# Substitutions in a nanobody against an Anaerosporobacter DUF3783 protein

The binder covers a surface of helices, a short strand and neighbouring loops, where hydrophobic side chains lie among charged ones. The target is a DUF3783 domain-containing protein from Anaerosporobacter, possibly just one domain of it, and the binder is a 119-residue nanobody.

Target: MEKILLFQSKEATNIRKIATPMHIKVVEVEVSQFKQTLGKLAGYDKEEEDIVYEGEAPEGSLMVFCDFTESHFNTMLQKMRAAKIPMTYKAVMTAVNRTWDVFHMYEEMEMERKAYENRK

Starting nanobody: QVQLQESGGGLVQAGGSLRLSCAASGIKLNRALAAWYRQTPGKQRERIAIINYNGSIDYVDSVKGRFTISRDDAKNTMYLQMNSLIPEDTAVYYCNLKRFVLGEMENFWGRGTQVTVSS

Co-folded model of the target and the binder:
């Protein structure tokens, strides 16, 4: 089932306006859940106990696309761009990052951004 | 820079097997949407096998049960095992990677490798 994991965004309502007509679920993840893996947050992996995080949130918003068709993926991106919805990081869930917690995901997104800019 | 190098194509008798390889540099296969396409003259390229972002695999009906897509993350190489080949499989085969970076989809193609299946 297609879903979006959404982290630290004020745009959830606007994102749902695009996602809901395509039958895409939007899961808003609270900072207290940021020590859980992306796979557990998406409901793909079973949790045995809740790990509650009580510290500072990382900077920026993050959106993770889970199980998207290519058509819906392109439509989602096009409509978000047309509506000028801000998002610091956008990622797709992969077999590799499914095992990462949210802090690790943020670190990798920032490293990827810096590496891409250095190639200009 | 991203480079894709296909190998393993050639001439094979009907009923035979070939294994295509696509070695990637400058891009990690496990962070990309990886696919094989094929094209016969006068027709559009057809996606025949894909490893989705979540690791699930899809095939077109004409190759199901005969072709197997896989990847070796340590070698950063994607494969297409082609068994029970028929003359209709004759085509140029392309590897394709799509990488999502900074909100944009980047699309990479190999140069293609010819597969010819004789009766």
């Amino acid at each position: 089932m297609e879903k979006i994991l959404l982290f630290q965004s004020k745009e959830a309502t606007n994102i749902r306006k695009i996602a809901t007509p395509m039958h895409i679920k939007v899961v808003e993840v609270e900072v207290s859940q940021f020590k859980q893996t992306l796979g557990k947050l998406a409901g793909y992996d079973k949790e045995e106990e809740d790990i509650v995080y009580e510290g500072e949130a990382p900077e920026g918003s993050l959106m993770v696309f889970c199980d998207f068709t290519e058509s819906h993926f392109n439509t989602m991106l096009q409509k978000m761009r047309a509506a000028k919805i801000p998002m610091t990081y956008k990622a797709v869930m992969t077999a590799v990052n499914r095992t990462w917690d949210v802090f690790h995901m943020y670190e990798e997104m920032e490293m990827e951004r810096k590496a891409y800019e250095n190639r200009k | 820079q991203v480079q894709l190098q296909e190998s393993g194509g050639g001439l094979v008798q009907a009923g035979g097997s070939l294994r295509l390889s696509c070695a990637a540099s400058g891009i990690k296969l496990n962070r990309a949407l990886a696919a094989w396409y094929r094209q016969t003259p006068g027709k559009q390229r057809e996606r025949i096998a894909i490893i989705n972002y979540n690791g699930s695999i899809d095939y077109v009906d004409s190759v199901k049960g005969r072709f197997t897509i896989s990847r070796d993350d340590a070698k950063n190489t994607m494969y297409l095992q082609m068994n029970s080949l028929i003359p209709e499989d004759t085509a140029v085969y392309y590897c394709n990677l799509k990488r999502f970076v900074l909100g944009e989809m980047e699309n990479f193609w190999g140069r293609g490798t010819q597969v010819t299946v004789s009766s």

Every structure here, and every gain, loss or tie, comes from computation rather than measurement. Positions run sequentially along each chain, with no antibody numbering scheme.

At the start, the binder's CDR3 loop sets F100 among target F65, F73, L77, K90, A91 and V92. Its CDR2 meets the target loops at D67 and T94, while binder R47 and K98 form salt bridges with target E70. This is the first working design.

## Trial 1: E to P at position 104, M to F at position 105

With these CDR3 substitutions, predicted affinity is lower, and neither is kept. Binder E104 had a salt bridge with target R81, and M105 lay against target F73. The variant has no reliable pose, so its contacts are unknown, though proline cannot supply the lost charge.

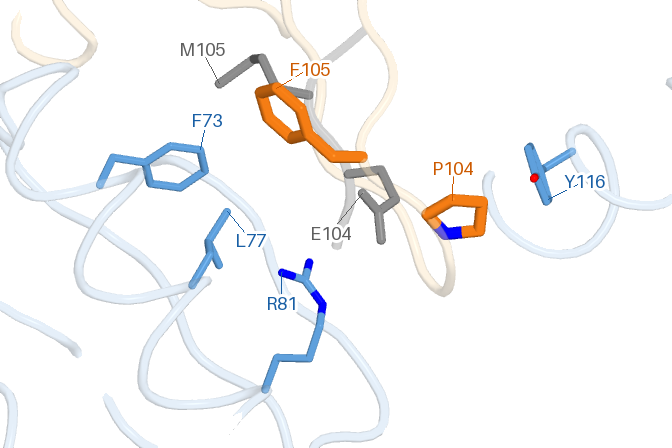
E to P at position 104 and M to F at position 105 near target F73 and R81, with old side chains gray, new ones orange and target residues blue. The close-ups each come from a single predicted structure, whose polar contacts are dashed; the text follows the consensus of the predictions, so the two can differ.

## Trial 2: N to D at position 30, N to L at position 54

This variant is predicted to bind much more tightly and becomes the working design. In CDR1, D30 touches target V96 just as asparagine did. In CDR2, position 54 trades a hydrogen bond to target D67 for contact with target Y44, M93 and T94. Burying leucine there plausibly outweighs both that bond and binder V101's lost contact with target Y116, although neither substitution is tested alone.

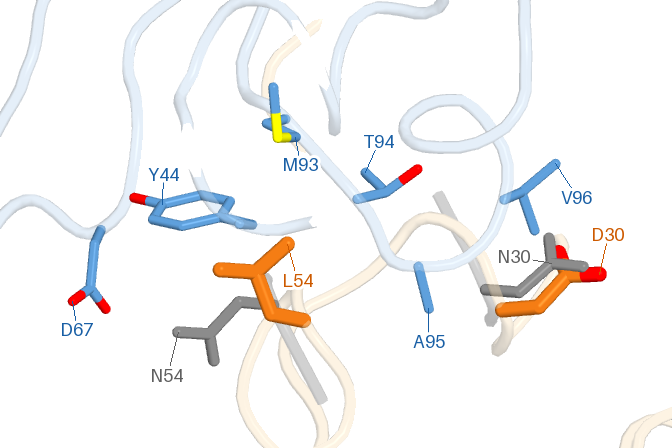
N to D at position 30 and N to L at position 54, with target Y44, M93, T94 and V96.

## Trial 3: Y to F at position 53, L to N at position 54

The CDR2 pair is expected to give a weaker binder and is dropped. The pose shifts: both residues now make backbone hydrogen bonds with target F68, while position 53 loses target T94 and its backbone bond to A95. Binder N54 returns to target D67, and the new polar contacts apparently do not repay the loss of leucine's packing.

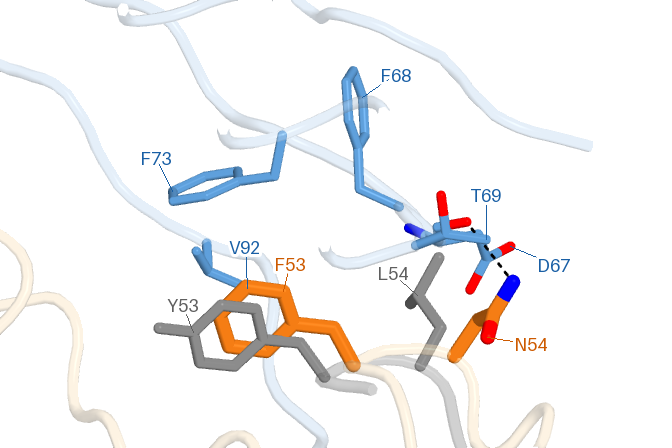
Y to F at position 53 and L to N at position 54 near target D67, F68 and V92, with the old binder laid onto the new pose.

## Trial 4: L to N at position 54, F to L at position 100

Predicted affinity is much lower, so the working design stands. Binder N54 touches only target D67, and neighbouring Y53 loses target T94 and A95. The smaller L100 keeps much of phenylalanine's site but no longer reaches target F65 or L77. Thinning two hydrophobic contacts at once may explain the size of the drop.

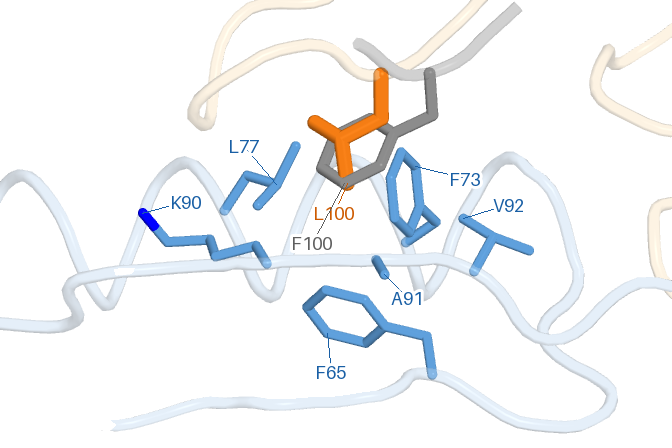
F to L at position 100, among target F65, F73, L77 and V92.

## Trial 5: L to I at position 33, L to F at position 102

The design is predicted to bind more weakly, and both leucines stay. Neither residue at CDR1 position 33 holds a steady target contact, and binder F102 rests on target R113 and Y116 as leucine did. The contacts leave this result unexplained.

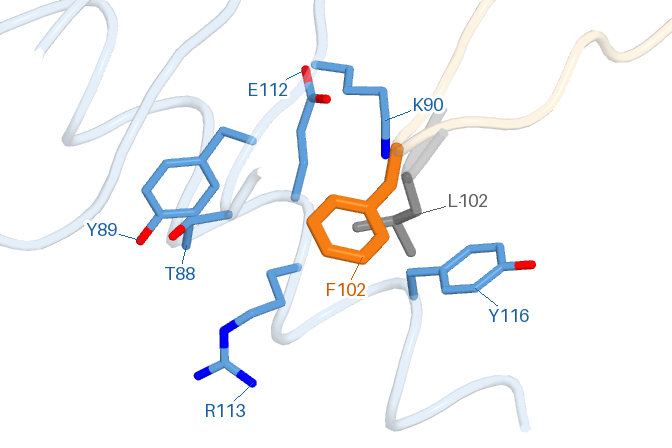
L to F at position 102, beside target R113 and Y116.

## Trial 6: F to Y at position 100, V to N at position 101

Predicted affinity is lower with this CDR3 pair, which is set aside. Binder Y100 loses target F65 and L77, perhaps because its hydroxyl fits poorly in a largely nonpolar site. Binder V101 only grazed target E112, and asparagine finds no stable partner.

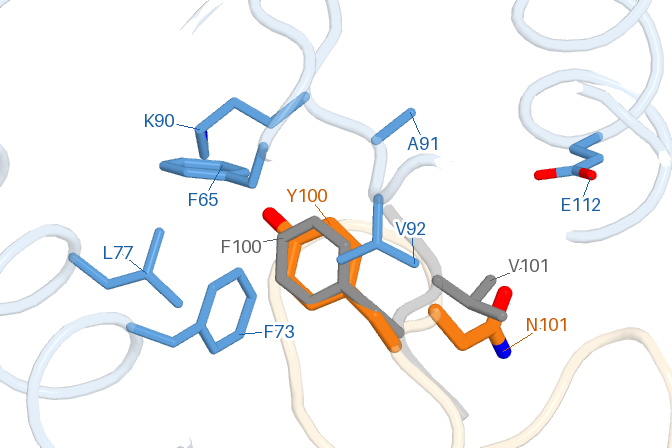
F to Y at position 100 and V to N at position 101, with target F65, L77 and E112.

## Trial 7: L to I at position 54

This substitution is expected to make a weaker binder, so leucine remains. Isoleucine keeps target Y44 and M93 and touches D67, but misses T94. The two side chains are isomers, which suggests that shape matters here as well as hydrophobicity.

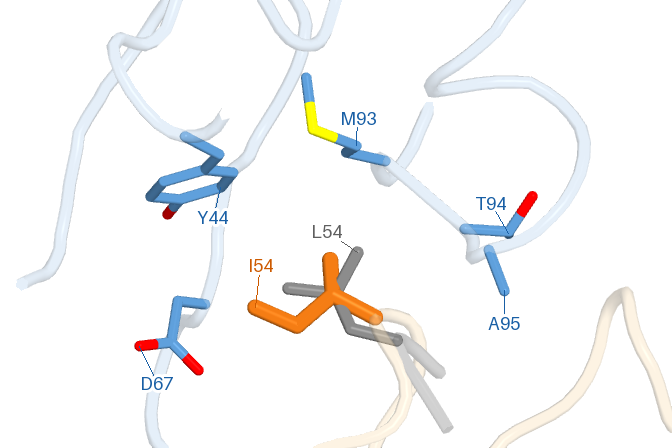
L to I at position 54, near target Y44, D67, M93 and T94.

## Trial 8: V to F at position 101, L to N at position 102

Predicted affinity is higher, and both substitutions enter the working design. Where valine only brushed target E112, binder F101 spreads across target E112, Y116 and R119; an aromatic ring can lie against tyrosine and the long stems of charged residues. Binder N102 gives up target R113, keeps Y116 and gains a backbone hydrogen bond to E112. Either substitution could contribute.

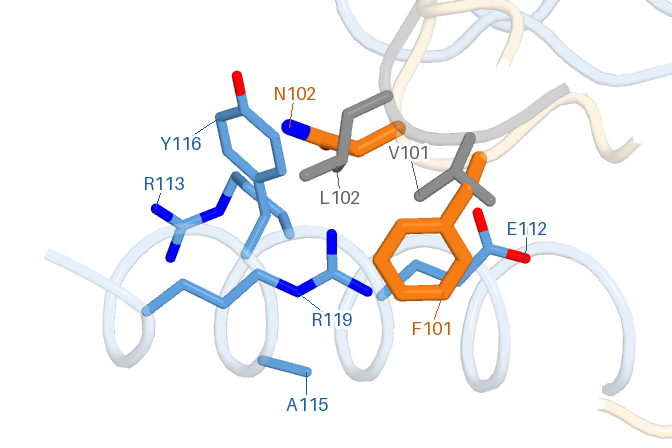
V to F at position 101 and L to N at position 102, with target E112, Y116 and R119.

## Trial 9: L to Y at position 54, F to E at position 101

The variant is predicted to bind far more weakly and is discarded. Binder Y54 leaves leucine's site for a hydrogen bond with target R98, and Y53 loses target T94 and A95. Binder E101 gives up target Y116 and R119 and puts a negative charge beside target E112, probably adding repulsion to the lost packing.

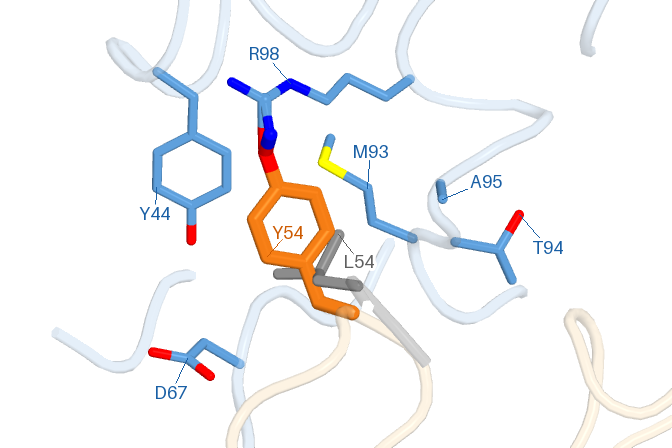
L to Y at position 54, with target M93, T94 and R98.

## Trial 10: L to V at position 54, R to S at position 99

A weaker binder is expected, and the working design is unchanged. The shorter V54 retains target M93 and T94 but loses Y44 and D67. Serine removes the positive charge that binder R99 held near target R119 and makes no lasting contact itself. Any relief from repulsion seems too small to offset the losses.

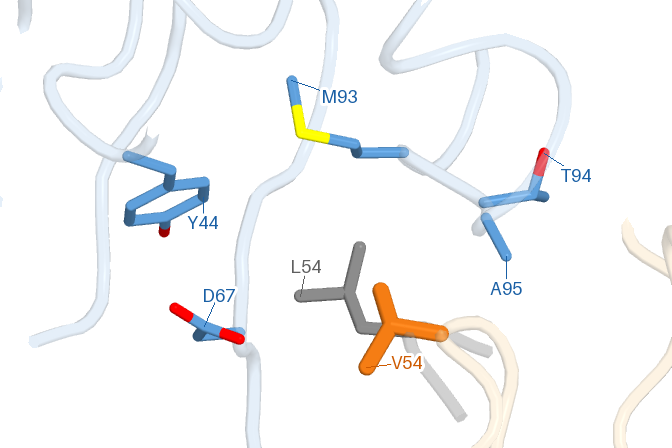
L to V at position 54, beside target Y44, D67, M93 and T94.

## Trial 11: E to D at position 106

Predicted affinity is far lower after this CDR3 substitution, so glutamate stays. Binder E106 forms a salt bridge with target R119 in the working design. Aspartate has the same charge but is one carbon shorter and apparently cannot reach. The bridge from binder R47 to target E70 also disappears, so the disturbance may extend further.

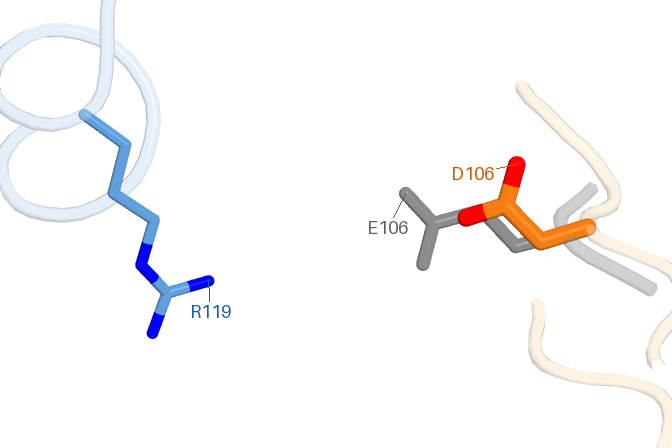
E to D at position 106, with target R119.

## Trial 12: L to H at position 54, M to I at position 105

This pair is predicted to bind more weakly and is not adopted. Binder I105 adds target L77 to methionine's contact with F73. The more polar H54, however, keeps only target D67, and binder Y53 again loses target T94 and A95, making CDR2 the likelier source of the drop.

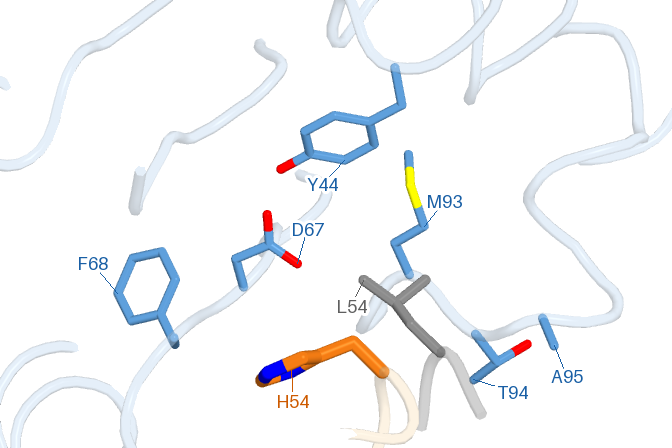
L to H at position 54, near target D67, M93 and T94.

## Trial 13: G to Y at position 103

The result is expected to be a much weaker binder, and glycine is retained. Tyrosine lies against target K90, which glycine scarcely reached, but binder N102 loses its backbone hydrogen bond to target E112. CDR3 may need glycine's small size or backbone freedom to hold its shape.

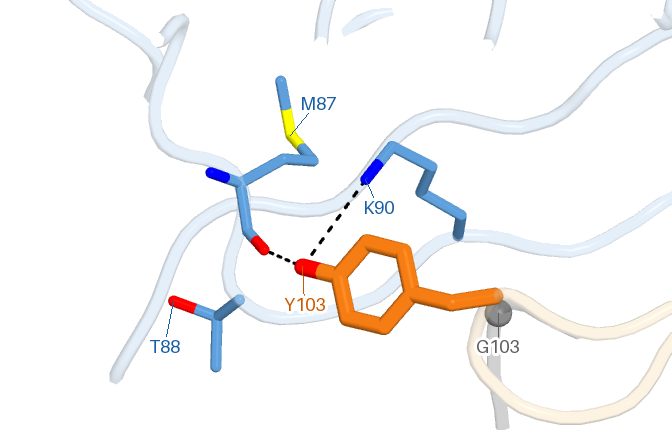
G to Y at position 103, beside target T88 and K90.

## Trial 14: L to F at position 33

The nanobody is predicted to bind more tightly, and F33 joins the working design. Leucine had no consistent partner, whereas the larger ring reaches target F68, T69, E70 and F73, probably filling spare space. Binder I50 gains contact with target E70, and N52 gains hydrogen bonds to target D67. These gains appear to outweigh the loss of CDR1's contacts with target V96 and of binder Y53's backbone bond to target A95.

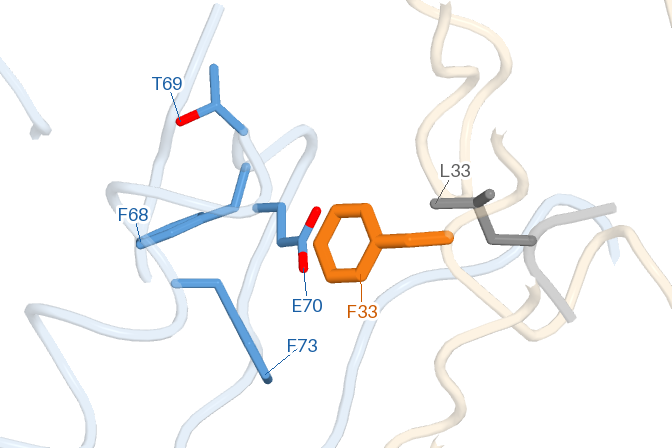
L to F at position 33, with target F68, T69, E70 and F73.

## Trial 15: N to Y at position 102

Predicted affinity is essentially unchanged, so asparagine stays. Tyrosine preserves the backbone hydrogen bond to target E112 and the contact with Y116, and adds R113. The extra surface brings no evident benefit.

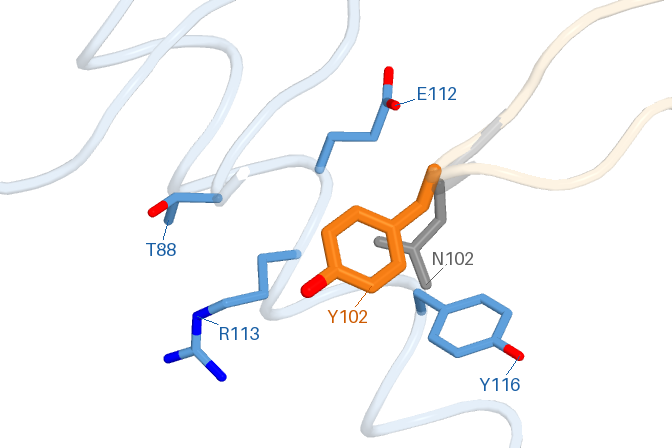
N to Y at position 102, near target E112, R113 and Y116.

## Trial 16: L to N at position 54, E to Y at position 106

Together these are predicted to bind much more weakly, and neither is carried forward. Binder N54 loses target M93 and T94, while N52 shifts from target D67 toward T69 and E70. The uncharged Y106 gives up the salt bridge with target R119 and finds no replacement. Both losses probably count.

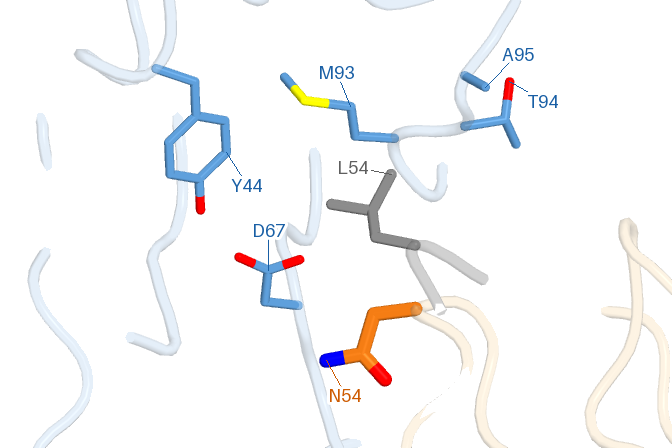
L to N at position 54, with target D67, M93 and T94.

## Trial 17: F to V at position 100, F to R at position 101

Predicted affinity is lower, and both phenylalanines remain. The small V100 keeps target F73 and V92 but loses L77 and K90. Binder R101 replaces the ring's packing with a positive charge near target R119. Binder E106's bridge to that arginine and N102's bond to target E112 also vanish, suggesting that CDR3 loosens from the helix.

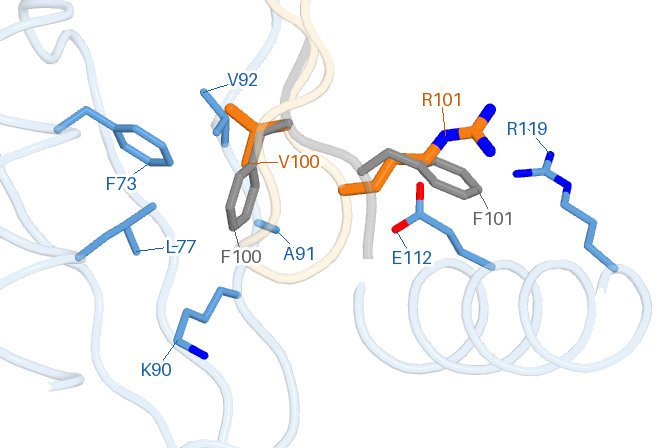
F to V at position 100 and F to R at position 101, with target F73, L77, V92 and R119.

## The resulting design

The best design comes from trial 14 and carries binder D30, F33, L54, F101 and N102. Its modelled interface is confident, and it is predicted to bind much more tightly than the starting nanobody.

Final nanobody: QVQLQESGGGLVQAGGSLRLSCAASGIKLDRAFAAWYRQTPGKQRERIAIINYLGSIDYVDSVKGRFTISRDDAKNTMYLQMNSLIPEDTAVYYCNLKRFFNGEMENFWGRGTQVTVSS

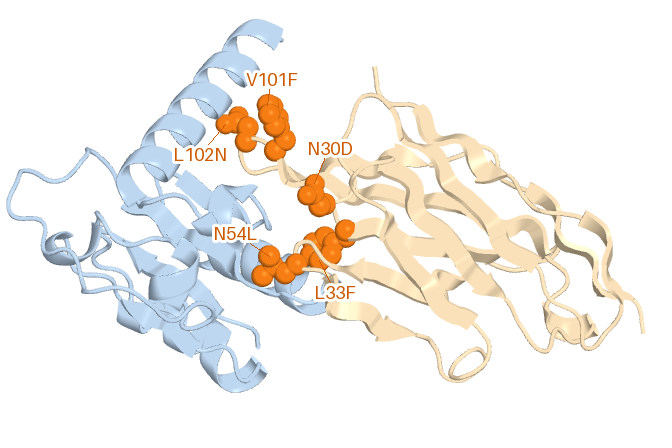
The whole final complex, target pale blue and binder pale orange, with side chains that differ from the start as orange spheres.

## What the target wants

The predictions favor well-fitted hydrophobic side chains at four binder positions: phenylalanine at 33 against target F68 and F73, leucine at 54 against target M93 and T94, phenylalanine at 100 among target F73, L77 and V92, and phenylalanine at 101 along target E112, Y116 and R119. The case is clearest at 33 and 54, where single substitutions are tested.

Around these, the models favor a glutamate at binder position 106, long enough to reach target R119, and glycine at 103. They also retain salt bridges from binder R47 and K98 to target E70. Position 102 accepts asparagine or tyrosine, both of which keep the backbone bond to target E112.

The predictions argue against polar, aromatic or beta-branched replacements for binder L54, smaller residues or tyrosine at 100, either charge at 101, bulk at 103, and shortening or neutralizing E106, although several of these are seen only in paired substitutions.